# Fitting an antibody to a helix-and-loop site on an HPt domain

This site poses a double chemical problem. Its helices expose nonpolar side chains, while a neighbouring glycine-rich loop offers mostly backbone. The target is a bacterial HPt domain-containing protein, and the binder is an antibody Fv.

Target sequence: MNELKYDIKKIVEFLGGGIDETIIASLIGIFVSSVNDEFPAFAEAVAADDRSAIHKIGHKLKGSSANLGFEYFRKLCEDLEQHARNDLDFDYKAAFEQLGTEKQSIEEWFDSVKADYGL

Starting binder: VH: QVQLQQSGAELVKPGASVKLSCTPSGFSLRDLLVQWVKQRPEQGLEWIGRILAASNYKKYDPKFQGKATITADTSSNTAYLQLSSLTSEDTAVYYCASGLVFDGGIIPFAYWGQGTTVTVSS VL: DIEMTQSPSSLGVSVGEKVTMSCKSSQNLFYSGNGINFLAWYQQKPGQSPKLLIYWASNRYSGVPDRFTGTGSGTDFTLTISSVKAEDLAVYYCQQDRDVPFTFGAGTKLELK

Numbering is sequential along each chain and follows no antibody scheme. All structures and outcomes here are computed, not measured. Each design is compared with the working design, the best so far, which begins as the starting binder.

## Design 1

Heavy-chain Arg50 hydrogen-bonds to the backbone of target Gly18, light-chain Asn34 to that of target Phe14 and Leu15, and light-chain Phe38 rests against target Gly16 and Gly17. Does mutating Arg50 to Phe, Asn34 to Phe and Phe38 to Thr make the binder stick better?

Prediction: No, it makes binding far worse. No reliable pose emerges, but phenylalanine side chains cannot donate the original hydrogen bonds, which may contribute.

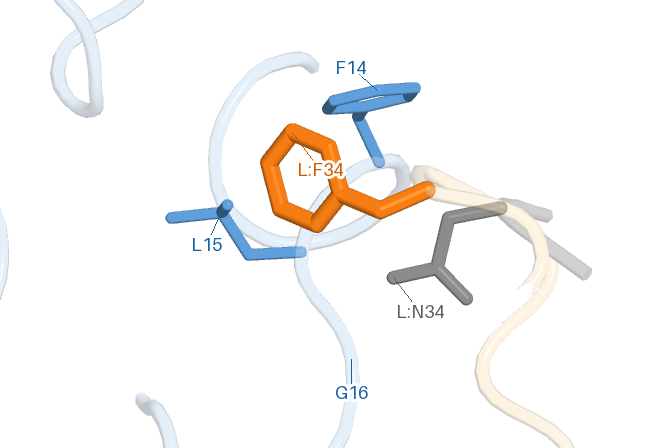
Light-chain Asn34 to Phe, overlaid on the earlier pose, with the old side chain gray, the new one orange and target Phe14, Leu15 and Gly16 blue. In every panel, a dashed line is a polar contact in that particular model; some don't hold up in repeat predictions, and the text doesn't count them.

## Design 2

Light-chain Asn34 bonds to the target backbone, and light-chain Arg98 grazes target Gly17 and Gly18. Were the binder to carry Asn34 to Leu and Arg98 to Phe, how would it fare?

Prediction: Likely far worse than the working design. The new contacts are uncertain. Leucine approximates asparagine's size without its amide, so lost hydrogen bonding is again a suspect.

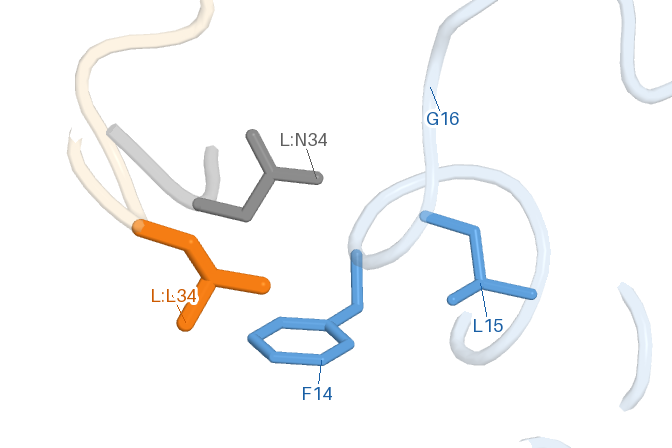
Light-chain Asn34 to Leu, overlaid on the earlier pose beside target Phe14, Leu15 and Gly16.

## Design 3

In the heavy chain, Leu33 lies against target Ile23 and Asp103 brushes target Asn67. Would Leu33 to Phe and Asp103 to Tyr strengthen the grip?

Prediction: No, they weaken it greatly. Larger rings could crowd the interface, but there is no dependable structure to show this.

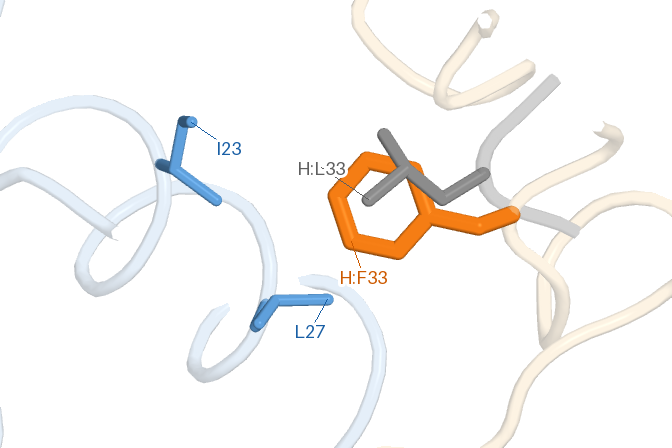
Heavy-chain Leu33 to Phe, near target Ile23 and Leu27.

## Design 4

Heavy-chain Arg50 bonds to target Gly18, which light-chain Val100 skims, and heavy-chain Val101 just reaches target Asn67. Do Arg50 to Tyr, Val100 to Phe and Val101 to Leu improve binding?

Prediction: No, they make it worse. The pose is unsettled. Both aromatic replacements for Arg50 accompany losses, hinting that its long hydrogen-bond donor suits the loop.

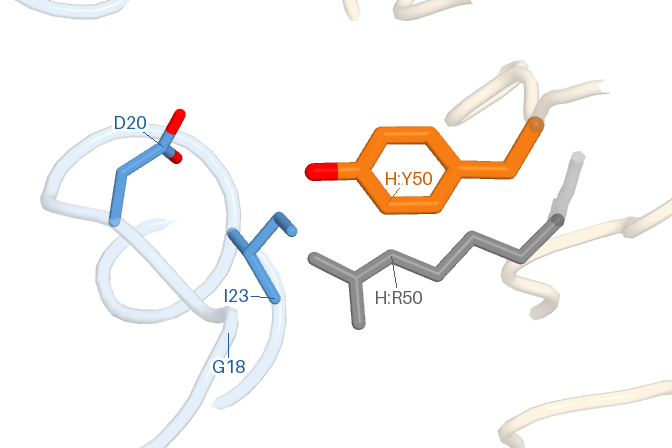
Heavy-chain Arg50 to Tyr, near target Gly18, Asp20 and Ile23.

## Design 5

Heavy-chain Val101 grazes target Asn67, and the backbone of heavy-chain Gly104 hydrogen-bonds to it. How would the binder fare with Val101 to Ile and Gly104 to Pro?

Prediction: Likely better, so this becomes the working design. Ile101 nestles against target Leu27 and Ile30. Pro104 only brushes target Asn67, and heavy-chain Asp103 takes over the backbone bond. Heavy-chain Ile106 and light-chain Asn34 lose some packing, but better coverage of the helix and a stiffer binder loop may outweigh that.

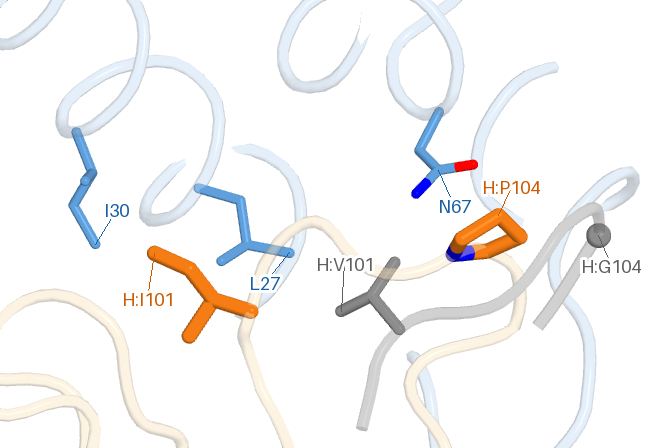
Heavy-chain Val101 to Ile and Gly104 to Pro near target Leu27, Ile30 and Asn67, with the old binder overlaid on the new pose.

## Design 6

In the heavy chain, Leu52 meets target Ser26, Leu27 and Ile30, Ile106 skims target Leu15 and Leu27, and Ala110 makes no lasting contact. Would Leu52 to Ile, Ile106 to Phe and Ala110 to Ile tighten the grip?

Prediction: Yes, binding strengthens, and all three are kept. Ile52 sits against target Ile23 and Leu27, Phe106 reaches target Ile19 and Leu27, and Ile110 remains unengaged. The larger ring plausibly fills nonpolar space, although its contribution is not isolated.

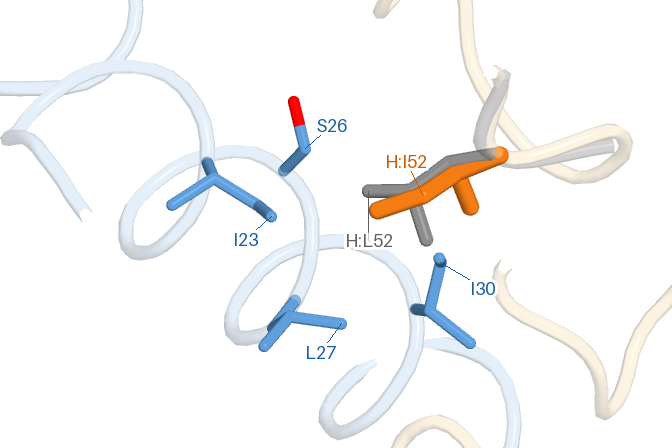
Heavy-chain Leu52 to Ile, near target Ile23, Ser26, Leu27 and Ile30.

## Design 7

Heavy-chain Ile107 has no consistent target contact, and light-chain Gly33 lightly touches target Phe14. Do Ile107 to Leu and Gly33 to Lys make the binder stick better?

Prediction: Yes, binding improves, and both carry forward. Lys33 lies along target Glu13 and forms a salt bridge with it, while light-chain Tyr31 and Asn34 gain packing nearby. Leu107 finds no regular partner, so charge pairing is the likelier explanation.

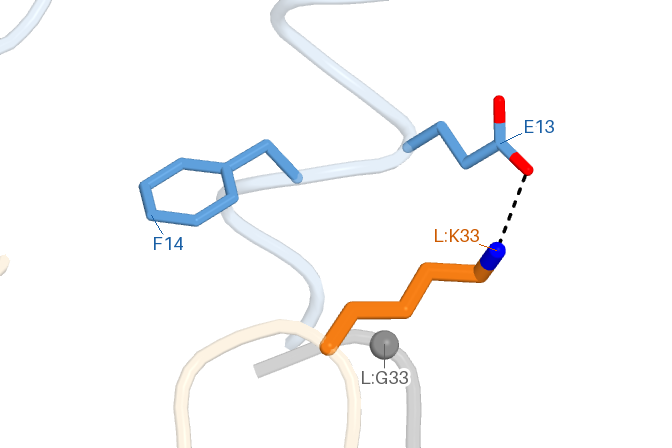
Light-chain Gly33 to Lys, near target Glu13 and Phe14.

## Design 8

Heavy-chain Gly99 and Phe109 lack stable contacts, heavy-chain Gly105 grazes target Asn67, and light-chain Asp99 grazes target Gly17. How would the binder fare with Gly99 to Ala, Phe109 to Leu, Gly105 to Ile and Asp99 to Ser?

Prediction: Likely better, and all four join the working design. Ser99 brushes target Gly18, and the others make no sustained contact. However, heavy-chain Leu107 now covers target Gly18 and Ile19, and light-chain Arg98 gains a backbone-to-backbone hydrogen bond with target Gly18. Heavy-chain Phe106 and light-chain Asn34 shed some packing. The benefit may be indirect, through reshaped binder loops.

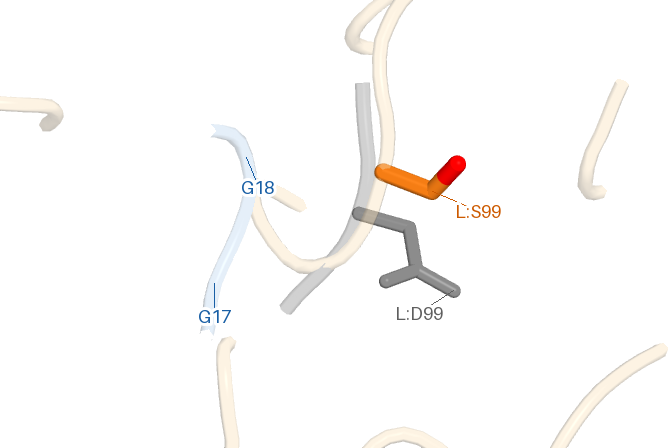
Light-chain Asp99 to Ser, near target Gly17 and Gly18.

## Design 9

Heavy-chain Tyr57 rests on target Thr22 and Ile23, and heavy-chain Phe102 sits among target Leu27, Ile30, Phe31 and Ser64. Would Tyr57 to Arg and Phe102 to Met strengthen the grip?

Prediction: No, they weaken it sharply. Arg57 hydrogen-bonds to the backbone of target Tyr117 but leaves target Ile23. Met102 and heavy-chain Ile52 both lose their packing against target Leu27. The new bond apparently cannot repay the thinner nonpolar coverage.

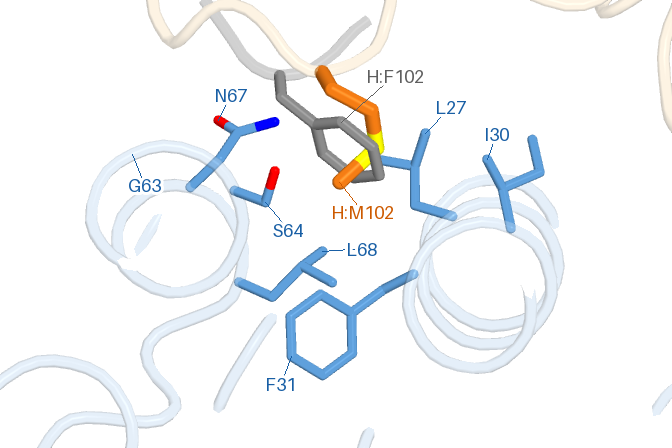
Heavy-chain Phe102 to Met, near target Leu27, Ile30, Phe31 and Ser64.

## Design 10

In the heavy chain, Asp103 now only skims target Asn67, while Phe106 presses against target Leu27. Do Asp103 to Glu and Phe106 to Gly improve binding?

Prediction: No, they make it worse. Glu103 stays marginal, Gly106 loses contact, and heavy-chain Leu107 slips off target Gly18 and Ile19. Although heavy-chain Ile105 takes up target Leu27, the missing ring may have supported the surrounding packing.

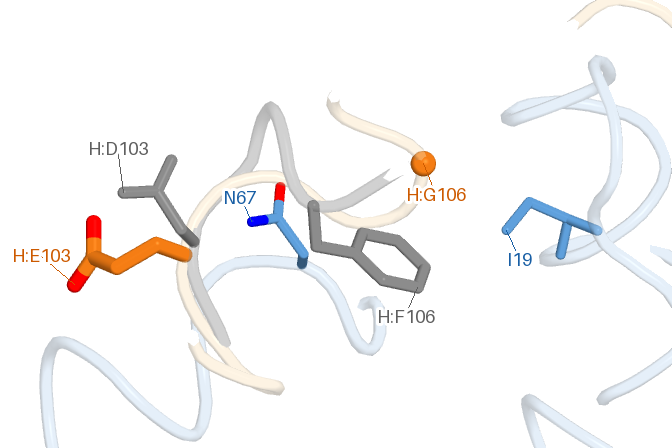
Heavy-chain Phe106 to Gly and Asp103 to Glu near target Ile19 and Asn67, with the old binder overlaid on the new pose.

## Design 11

Heavy-chain Phe102 lies against the target helices, and light-chain Asp97 bonds backbone to backbone with target Gly18. Were the binder to carry Phe102 to Tyr and Asp97 to Ser, how would it fare?

Prediction: Likely worse than the working design. Ser97 keeps its bond. Tyr102 retains target Ser64 and makes a backbone hydrogen bond to target Asn67, but leaves target Leu27, Ile30 and Phe31. That greasy patch probably accommodates a hydroxyl poorly.

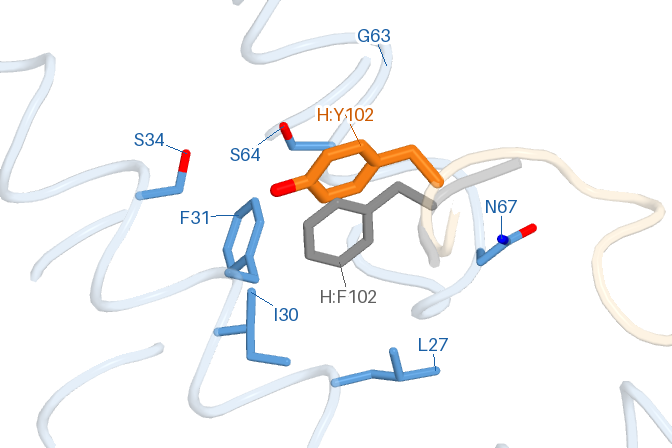
Heavy-chain Phe102 to Tyr, near target Leu27, Ile30, Phe31, Ser64 and Asn67.

## Design 12

Start again with heavy-chain Phe102 on the helices and light-chain Asp97 at target Gly18. Would Phe102 to Ser and Asp97 to Ile tighten the grip?

Prediction: No, it becomes far weaker. Ile97 preserves the backbone bond, whereas Ser102 merely grazes target Asn67. Serine seems too small and polar to replace the ring.

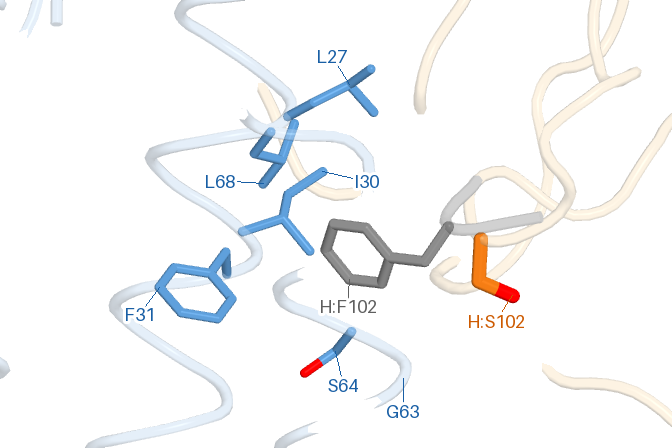
Heavy-chain Phe102 to Ser, near target Leu27, Ile30, Phe31 and Ser64.

## Design 13

Heavy-chain Ile52 meets target Ile23 and Leu27. Light-chain Tyr31 bonds to the backbone of target Glu13 and covers target Leu15 and Gly16, while light-chain Arg98 bonds to target Gly18. Do Ile52 to Tyr, Tyr31 to Ser and Arg98 to Val make the binder stick better?

Prediction: No, binding is far worse. Val98 keeps the backbone bond, but Tyr52 loses target Ile23 and Ser31 disengages. Lost coverage of both helix and loop is the probable cost.

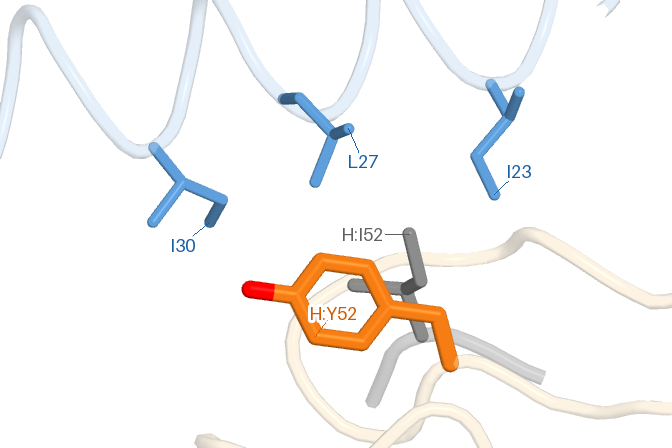
Heavy-chain Ile52 to Tyr, near target Ile23, Leu27 and Ile30.

## Design 14

In the heavy chain, Leu33 brushes target Ile23, Tyr57 covers target Thr22 and Ile23, and Leu107 meets target Gly18 and Ile19. Light-chain Asn34 bonds to the target backbone. How would the binder fare with Leu33 to Tyr, Tyr57 to Phe, Leu107 to Asp and Asn34 to Thr?

Prediction: Likely far worse. Without a trustworthy pose, the cause stays open. A charge beside target Ile19 and disrupted hydrogen bonds at light-chain position 34 are both candidates.

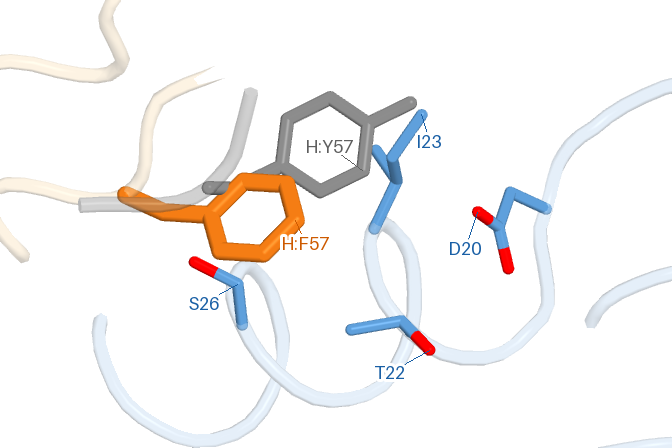
Heavy-chain Tyr57 to Phe, near target Asp20, Thr22, Ile23 and Ser26.

## What this target wants

Design 8 is the best overall. It accumulates the mutations of designs 5 through 8 and is predicted to bind far better than the start, with a confidently modelled interface.

Final binder: VH: QVQLQQSGAELVKPGASVKLSCTPSGFSLRDLLVQWVKQRPEQGLEWIGRIIAASNYKKYDPKFQGKATITADTSSNTAYLQLSSLTSEDTAVYYCASALIFDPIFLPLIYWGQGTTVTVSS VL: DIEMTQSPSSLGVSVGEKVTMSCKSSQNLFYSKNGINFLAWYQQKPGQSPKLLIYWASNRYSGVPDRFTGTGSGTDFTLTISSVKAEDLAVYYCQQDRSVPFTFGAGTKLELK

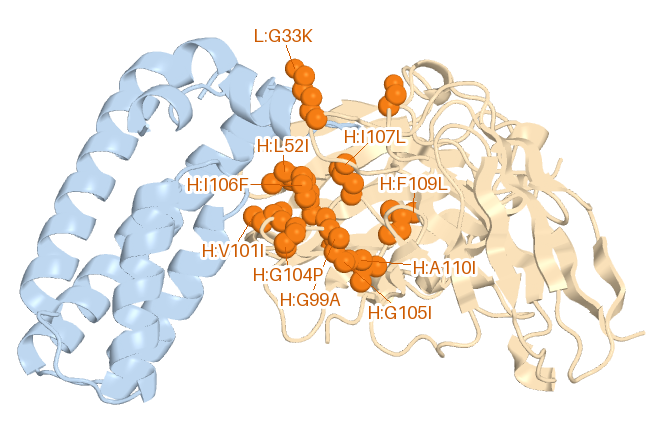
The final complex, with the target pale blue, the binder pale orange and side chains that differ from the start as orange spheres.

On the helices, the predictions favor nonpolar coverage of target Ile23, Leu27, Ile30 and Phe31. The heavy chain supplies this with branched Ile52 and Ile101 and aromatic Tyr57, Phe102 and Phe106.

Around the glycine-rich loop, they favor hydrogen bonds to the target backbone from heavy-chain Arg50 and light-chain Tyr31 and Asn34, with packing from heavy-chain Leu107 and light-chain Phe38. Light-chain positions 97 and 98 bond through their own backbones and keep doing so with other side chains. Lysines complement the nearby acids: light-chain Lys33 pairs with target Glu13, and heavy-chain Lys59 with target Asp20.

Because the mutations come in groups, individual lessons remain inferences. Still, the predictions argue against replacing the side-chain hydrogen-bond donors, putting rings at heavy-chain position 33, or making heavy-chain Phe102, Phe106 and Leu107 smaller or more polar.